# A minibinder interface with a putative Actinomycetes acetyltransferase

A glutamate stands out in the binding site of this putative acetyltransferase from Actinomycetes: it carries a negative charge at the head of a glycine-alanine-proline-glycine stretch, whose small residues leave much of the backbone within reach. A 65-residue minibinder meets this stretch with its helix 3, while its helix 2 lies against the target's C-terminal region.

Target sequence: MTGLEVRPAQETDRTSVRRVVEAAFGEEGERVADLVEALHAARRVQLSLVAEVDGAVAGHVQLNHSWVDAREALVDVLVLSPLSVAPAHQRSGLGTTLVATALAAARESGAPAVFLEGAPGYYGARGFGRASEHGFERPSVRIPDPAFQVALLPAHEAWMTGRLVYCDPFWAHDCVGLRDPLLAELEERLG

Starting binder sequence: MRRLREHYEALTEAVENGELTKKEFAQLMLSILYAFERAGIPPDLSDEELDEIYNIIYEELYGRY

This is the structural model for those sequences.
């Protein structure tokens, strides 16, 4: 397919972005789409990109402002969330292109780091690594260490370590880490 | 007491046999891993095996690309 274009999202893309997010996240789609709207309303969105295939929005990625609570200062950082690719276009390289484009834009913006919660293998192949190996602490125990990842950018300095603090909409929409619907039953059985 | 590896092997076999979906595997393994972590029981799986499990968990329960 030669009709791929990645570009900044515009206000006229909002309905299409919601549709792609909802389709990509299935049962969680409505909550994640509401998070996207809440991040915009809170003015936390630093970058929003869409991927068009043959003129139709087929993918979306967003970088959102958050912090690392370092000993020296509160450090402005970015969180990549969500990354969404329409089901018909999944596993076609769109996600790779969106992530690469987002990281390039983050670098140009002077951000020291981009964080995410996600599949270790997917993001490990795309410029991310375990954030704990660089002195960062996860914002919640519900984010397993292998899923807590960072891409360090040229503006990063060694003193910039500490706990990642997600901006409020992530918490208000219950989008930090994964909930465990079976935990109580399993704890009883594990004794 | 059943070990984490025993859970991993049984659930993997169940998926291979069509008795569980990948999503069900993800839900069960996430719960088991959290239970072991809260109990302070070190996992008896390699880093590679754990990464593979979390790849499945996030692909099934978080988002698709």
């Amino acid at each position: 397919m030669t009709g791929l274009e990645v570009r900044p999202a515009q206000e006229t893309d909002r309905t299409s972005v919601r549709r792609v997010v909802e389709a990509a996240f299935g049962e969680e789609g409505e909550r994640v789409a509401d998070l996207v709207e809440a991040l915009h309303a809170a003015r936390r969105v630093q970058l929003s990109l869409v991927a068009e295939v043959d003129g139709a929005v087929a993918g979306h990625v967003q970088l959102n402002h958050s912090w690392v609570d370092a000993r020296e200062a509160l450090v402005d950082v970015l969180v990549l969330s969500p990354l969404s690719v329409a089901p018909a276009h999944q596993r076609s390289g769109l996600g790779t292109t969106l992530v690469a484009t987002a990281l390039a834009a983050a670098r140009e913006s002077g951000a020291p780091a981009v964080f995410l919660e996600g599949a270790p293998g997917y993001y490990g192949a795309r410029g991310f690594g375990r954030a704990s190996e660089h002195g960062f602490e996860r914002p919640s125990v519900r984010i397993p260490d292998p899923a807590f990842q960072v891409a360090l950018l040229p503006a990063h300095e060694a003193w910039m370590t500490g706990r990642l603090v997600y901006c409020d909409p992530f918490w208000a929409h219950d989008c930090v880490g994964l909930r465990d619907p079976l935990l109580a039953e399993l704890e009883e059985r594990l004794g | 007491m059943r070990r984490l590896r025993e859970h991993y092997e049984a659930l993997t076999e169940a998926v291979e046999n069509g008795e569980l979906t990948k999503k069900e595997f993800a839900q069960l393994m996430l719960s088991i891993l959290y239970a072991f972590e809260r109990a302070g029981i070190p996992p008896d799986l390699s880093d590679e095996e754990l990464d593979e499990i979390y790849n499945i968990i996030y692909e099934e329960l978080y988002g698709r690309y």

All structures and binding outcomes described here come from computation, not from measurement. Each design is made from, and compared with, the working design, meaning the best one so far. Substitutions carry forward only where this is stated.

## Helix 3 at the target's Gly121

The binder substitution Asn55→Leu is predicted to weaken binding greatly. In the starting design, this helix 3 asparagine hydrogen-bonds to the backbone of target Gly121. Leucine is similar in size, but its side chain cannot form that bond, and the variant has no reliable placement on the target. A likely cost is that a polar backbone group is covered without being given a partner.

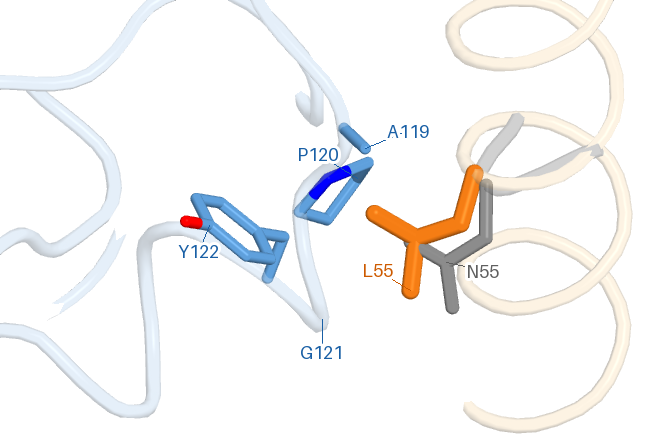
Asn55→Leu laid onto the earlier design's pose near target Pro120, Gly121 and Tyr122, with the old side chain in gray, the new one in orange and target residues in blue. Throughout, dashed lines are the polar contacts of just the one model drawn; the text counts only contacts that most of the models share.

With Asn55→Lys, predicted affinity also falls steeply, and again no dependable complex emerges. Lysine can donate hydrogen bonds, so polarity alone seems insufficient. Its charged amine sits at the end of a long, flexible chain and may overshoot the backbone that asparagine reaches.

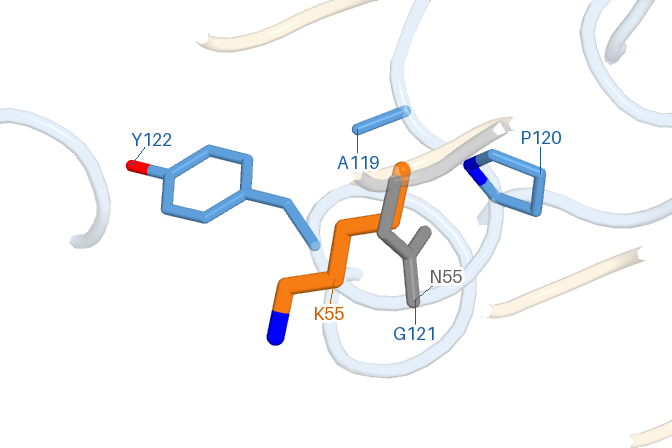
Asn55→Lys laid onto the earlier design's pose, beside target Ala119 through Tyr122.

## Helix 2, the binder's tail and the proline patch

Arg38→Met, in helix 2, ranks lower than the working design. The arginine forms a salt bridge with target Glu187, whereas the uncharged methionine finds no lasting partner. Binder Leu28 and Ser31 also lose their packing against target Leu182 and Leu186, respectively, and binder Tyr65 loses its backbone hydrogen bond to target Arg91. The charge pair may therefore help seat the binder as a whole.

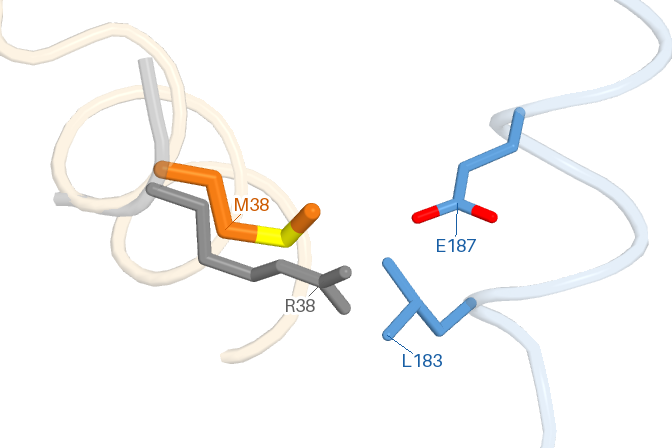
Arg38→Met with target Leu183 and Glu187.

Arg38→Lys + Tyr65→Ile is predicted to destabilize the complex. Lysine keeps the positive charge but does not sustain the bridge to target Glu187, and binder Ser31 again comes away from target Leu186. At the binder's tail, Tyr65 rests against target Leu83 and Tyr122 and makes the backbone bond to Arg91. Isoleucine keeps only Tyr122 from that set and adds target Tyr123. Either substitution, or both, could account for the decline.

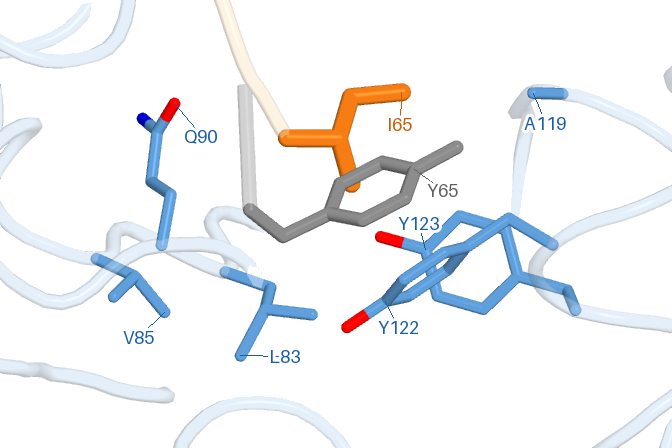
Tyr65→Ile among target Leu83, Val85, Gln90, Tyr122 and Tyr123.

Tyr54→Met, in helix 3, is predicted to weaken binding. Both side chains lie on a patch formed by target Pro120, Pro144 and Pro146, so the identity of the partners does not explain the result. Aromatic rings stack well on prolines, and a flexible methionine may cover them less effectively. Elsewhere, binder Asp47 gains a salt bridge to target Arg130, but binder Ser31, Arg38 and Tyr65 lose their respective links to target Leu186, Glu187 and Arg91.

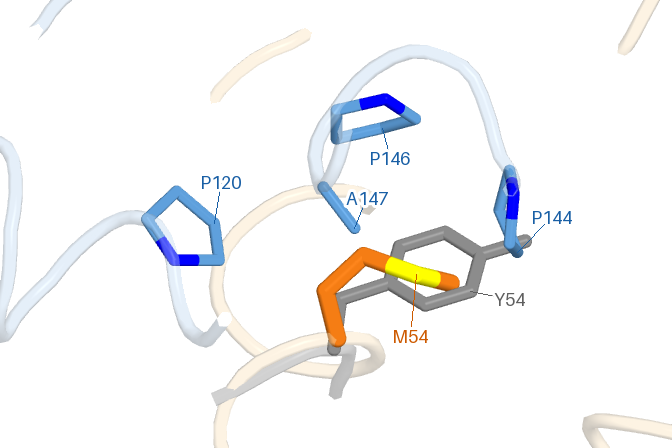
Tyr54→Met against target Pro120, Pro144 and Pro146.

Tyr34→Arg, in helix 2, is predicted to strengthen binding. The tyrosine hydrogen-bonds to the backbone of target Arg142 and leans on both that residue and target Asp180. Arginine keeps the backbone bond, adds one to the backbone of target Leu178 and forms a salt bridge with Asp180. Its positive, donor-rich guanidinium group plausibly suits this cluster of oxygen atoms better than a phenol does. Binder Ser31 gives up its own hydrogen bond to target Asp180, while binder Leu28 gains contact with target Leu186. Arg34 becomes part of the working design.

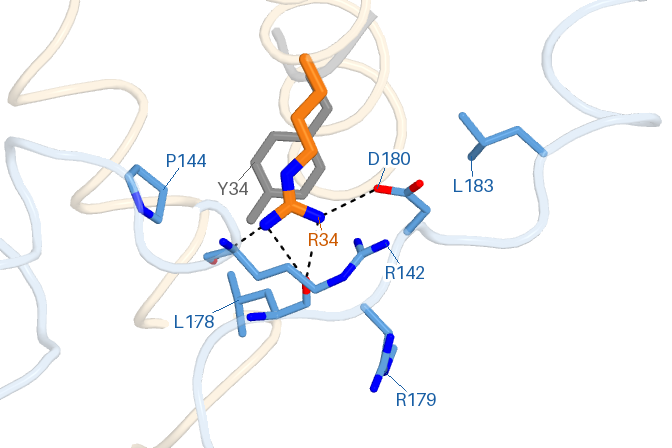
Tyr34→Arg with target Arg142, Leu178 and Asp180.

## Around the target's Glu117 and Arg138

Gln27→Phe + Tyr58→Glu is predicted to be severely damaging. In the working design, Gln27 of helix 2 touches target Pro181. Tyr58 of helix 3 hydrogen-bonds to target Glu117 and nestles among that residue, Gly118, Ala119, Pro144, Ala147 and Leu178. The variant cannot be placed with confidence. Trading the ring for a negative charge near Glu117 is a plausible cause, though the phenylalanine may contribute.

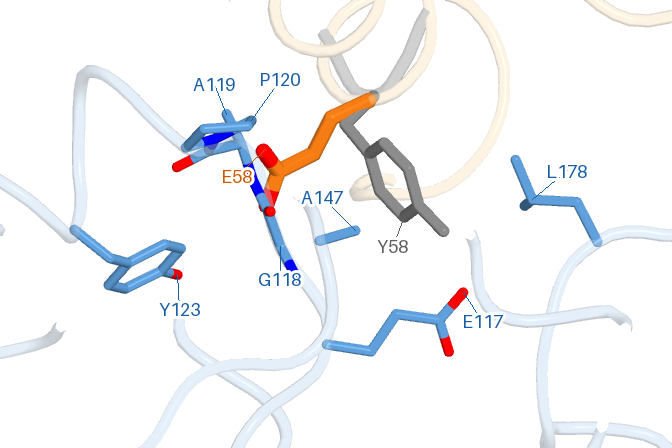
Tyr58→Glu laid onto the earlier design's pose, near target Glu117, Ala119, Ala147 and Leu178.

Tyr58→Arg on its own ranks far lower as well. A positive charge might seem a natural match for target Glu117, yet no convincing binding mode results. Much of the surrounding surface is nonpolar, and arginine probably pays heavily for shedding water there while failing to reproduce the ring's fit.

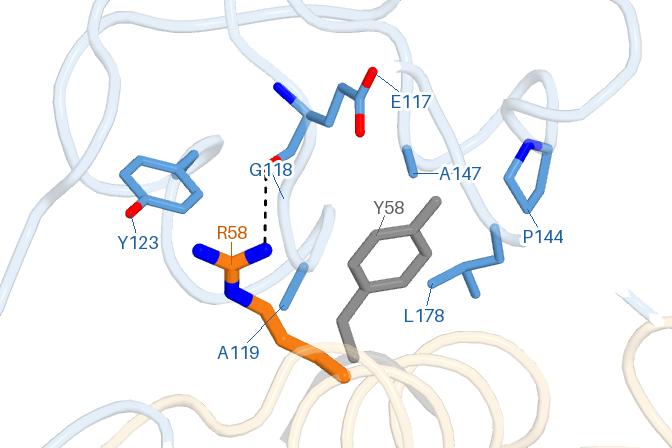
Tyr58→Arg among target Glu117, Gly118, Pro144, Ala147 and Leu178.

Glu37→Trp, in helix 2, is predicted to destabilize the complex sharply. The glutamate forms a salt bridge with target Arg138, and with tryptophan the binder's position becomes uncertain. The lost charge pair, the added bulk or both could be responsible.

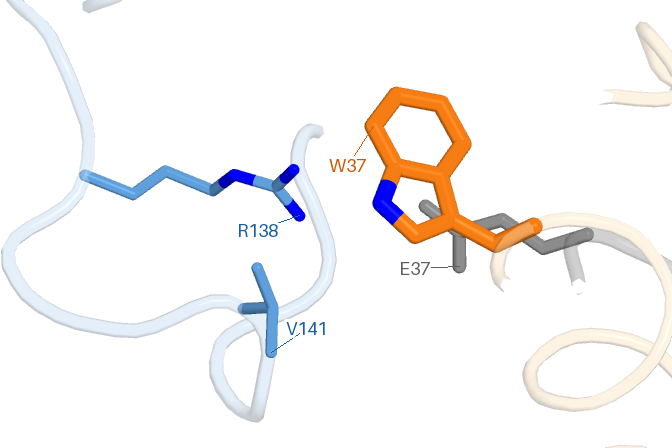
Glu37→Trp beside target Arg138 and Val141.

For Tyr54→Leu + Tyr58→Arg, predicted affinity falls a long way. This design removes both the ring on the target's proline patch and the ring beside target Glu117, and it yields no trustworthy arrangement of the two chains. Because Tyr58→Arg is already very damaging alone, the result says little about leucine at position 54.

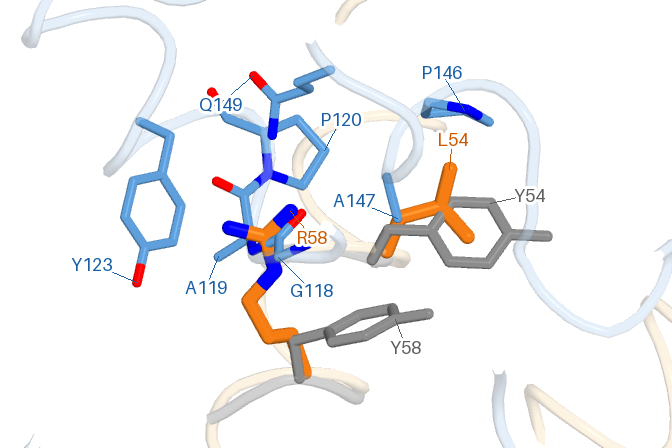
Tyr54→Leu + Tyr58→Arg laid onto the earlier design's pose, near target Gly118, Pro120, Pro146 and Ala147.

## The target's C-terminal helix and the edges of the site

Leu20→Phe + Tyr54→Arg is predicted to weaken binding markedly. Leu20, in a binder loop, only grazes target Arg189, and phenylalanine makes no persistent contact. Arg54 leaves the proline patch for target Leu190, lying against it and hydrogen-bonding to its backbone, and the binder shifts on the target.

In the new position, binder Tyr58 picks up target Pro120 and Pro146, and binder Leu61 meets target Leu178. Helix 2 loses contacts: Gln27 parts from target Pro181, Leu30 no longer touches target Leu178, and Arg34 loses its bond to that leucine's backbone. This suggests that Tyr54 helps hold the binder in register, although the design does not separate the substitutions.

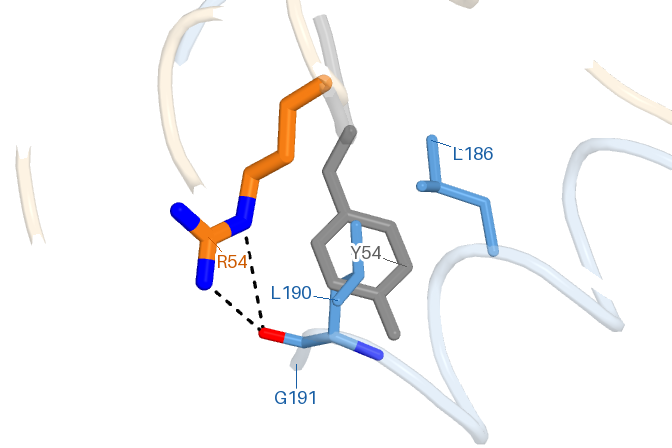
Tyr54→Arg with the old binder laid onto the new pose, near target Leu186, Leu190 and Gly191.

Ser31→Ala + Arg64→Trp ranks lower than the working design. In helix 2, Ser31 only brushes target Pro181 and Leu183, while alanine settles against target Leu186. In the tail, Arg64 makes a backbone-to-backbone hydrogen bond with target Ala24. Tryptophan loses it and merely skims target Ala24, Phe25, Leu83 and Tyr122. Binder Asp47 gains a salt bridge to target Arg130. A looser tail may outweigh the gains, but neither substitution is tested alone.

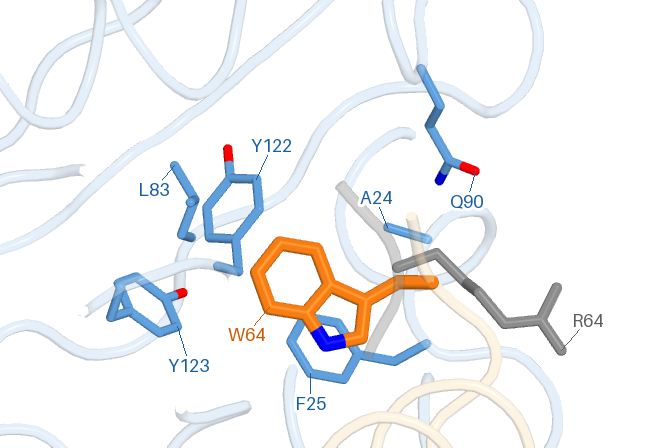
Arg64→Trp near target Ala24, Phe25, Leu83 and Tyr122.

## The binding face of helix 3

Tyr58→Asn is predicted to be highly damaging, and it leaves the binder without a well-defined position. Asparagine can form hydrogen bonds, but it is probably too short to reach target Glu117 as the tyrosine hydroxyl does. It also offers little nonpolar surface to target Pro144, Ala147 and Leu178.

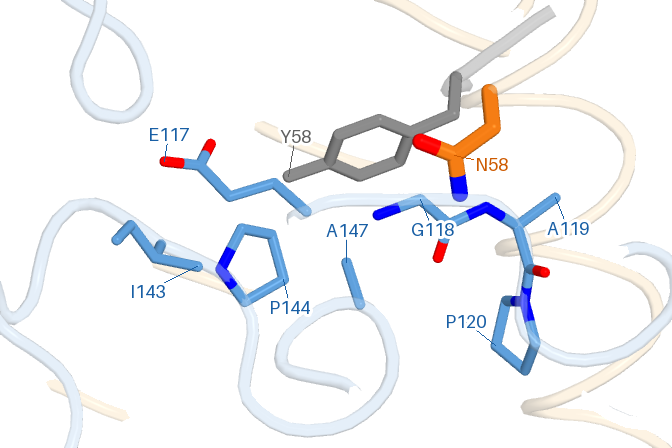
Tyr58→Asn among target Glu117, Gly118, Ala119, Pro144 and Ala147.

With Asn55→Ser + Tyr62→Arg, predicted affinity rises. Serine preserves the hydrogen bond to the backbone of target Gly121, consistent with a need for a short polar side chain there. Position 62 exchanges tyrosine's packing against target Phe25 and Leu178 for a salt bridge with target Glu117. That glutamate thus gains a positive partner while binder Tyr58 stays in place, which may be why arginine suits this position and not position 58.

Further away, binder Leu20 and Leu30 gain contact with target Leu190 and Pro181, respectively, and binder Asp47 pairs with target Arg130. The credit cannot be divided between the substitutions, and both join Arg34 in the working design.

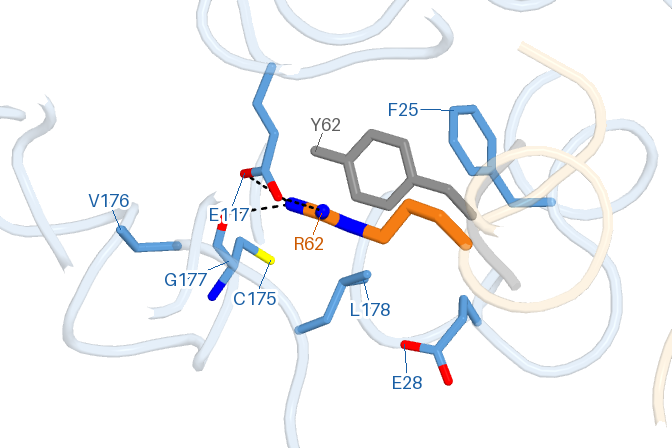
Tyr62→Arg with target Phe25, Glu28, Glu117 and Leu178.

Tyr58→Leu is predicted to weaken binding. Leucine still fits against target Gly118, Ala119 and Ala147, but it loses the hydrogen bond to target Glu117 and the packing against Glu117, Pro144 and Leu178. Binder Arg34 draws away from target Arg142 and Leu178, the bridge from binder Asp47 to target Arg130 breaks, and the backbone of binder Glu19 gains a hydrogen bond to target Arg189. Unlike the polar and charged replacements at position 58, leucine retains a defined complex, albeit in a different working design. Nonpolar bulk appears to do part of tyrosine's job.

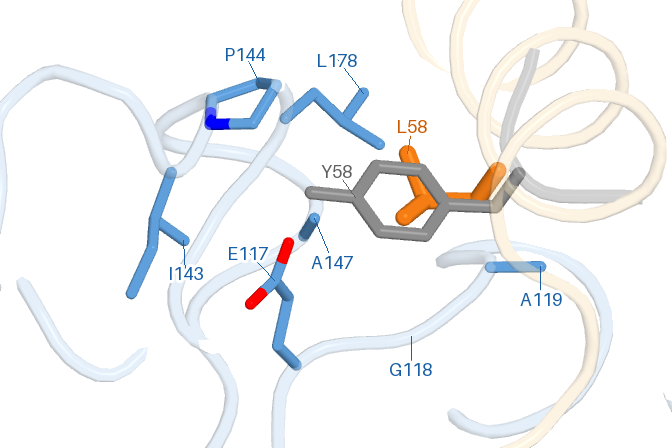
Tyr58→Leu among target Glu117, Gly118, Ala119, Ala147 and Leu178.

Ser55→Trp ranks far lower than the working design. Serine's hydroxyl bonds to the backbone of target Gly121, whereas the tryptophan variant gives no credible docked structure. The indole is probably too large for a spot where helix 3 runs so close to the target's backbone.

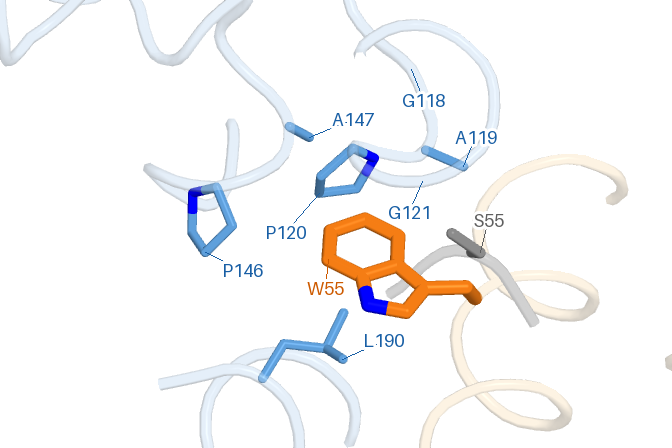
Ser55→Trp near target Ala119, Pro120, Gly121 and Pro146.

Tyr54→Arg, now on its own, is predicted to destabilize the complex severely. Tyrosine covers target Pro120, Pro144 and Pro146, and with arginine the binder has no settled placement. These prolines offer no countercharge, and nearby target Arg130 may add repulsion. The milder loss with methionine fits a patch that prefers nonpolar cover, especially a ring.

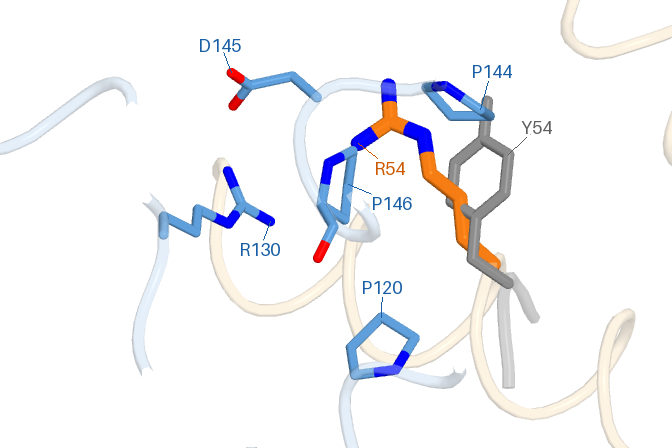
Tyr54→Arg laid onto the earlier design's pose, near target Pro120, Arg130, Pro144 and Pro146.

## Helix 2 at the target's Arg189

Glu24→Asp is predicted to be tolerated, with essentially no change in rank. The shorter acid keeps the salt bridge to target Arg189 but loses glutamate's contact with target Leu186. Binder Leu28 also parts from target Leu183, while binder Arg34 moves away from the like charge of target Arg142. These changes may be minor or may offset one another. The working design keeps Glu24.

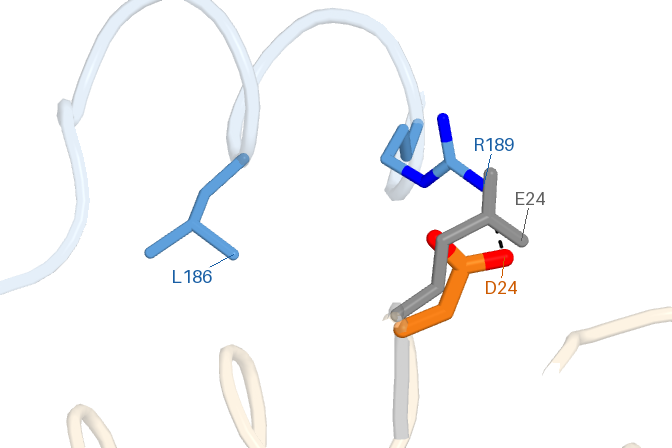
Glu24→Asp with target Leu186 and Arg189.

## The whole interface

The best design overall carries Tyr34→Arg + Asn55→Ser + Tyr62→Arg. It ranks far higher than the starting binder, and its interface is predicted with confidence.

Final binder sequence: MRRLREHYEALTEAVENGELTKKEFAQLMLSILRAFERAGIPPDLSDEELDEIYSIIYEELRGRY

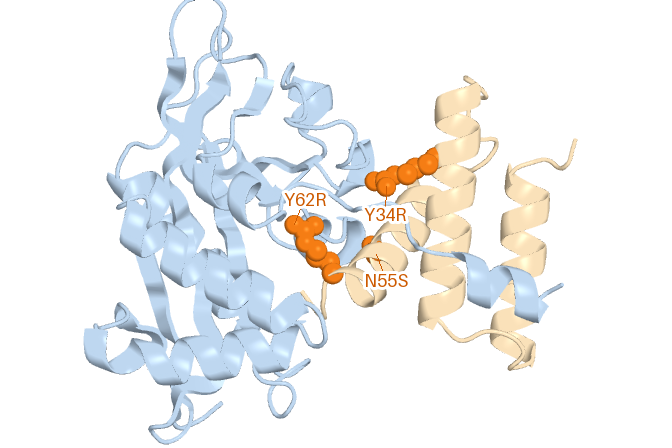
The whole final complex, with the target in pale blue, the binder in pale orange and the substituted side chains Arg34, Ser55 and Arg62 as orange spheres.

On helix 3, the predictions favor tyrosines at binder positions 54 and 58, the first covering the target's prolines and the second combining nonpolar packing with a hydrogen bond to target Glu117. Between them, position 55 is best served by a short polar residue, serine or asparagine, that can bond to the backbone of target Gly121.

Around this core, they favor complementary charges: binder Arg34 for target Asp180 and the neighboring backbone, binder Glu37 for target Arg138, and either acid at position 24 for target Arg189. Binder Arg62 opposite target Glu117 belongs here too, though it is tested only alongside Ser55. Arg38 and the Arg64 and Tyr65 tail seem worth keeping, with less certainty, since the Arg38 salt bridge is not among the final contacts and the tail is changed only in paired substitutions.

The changes to avoid, on these predictions, are a charge in place of either core tyrosine, a small polar residue at 58, a nonpolar, long or bulky side chain at 55, and tryptophan at 37. Even nonpolar stand-ins for the rings, methionine at 54 and leucine at 58, are expected to weaken binding.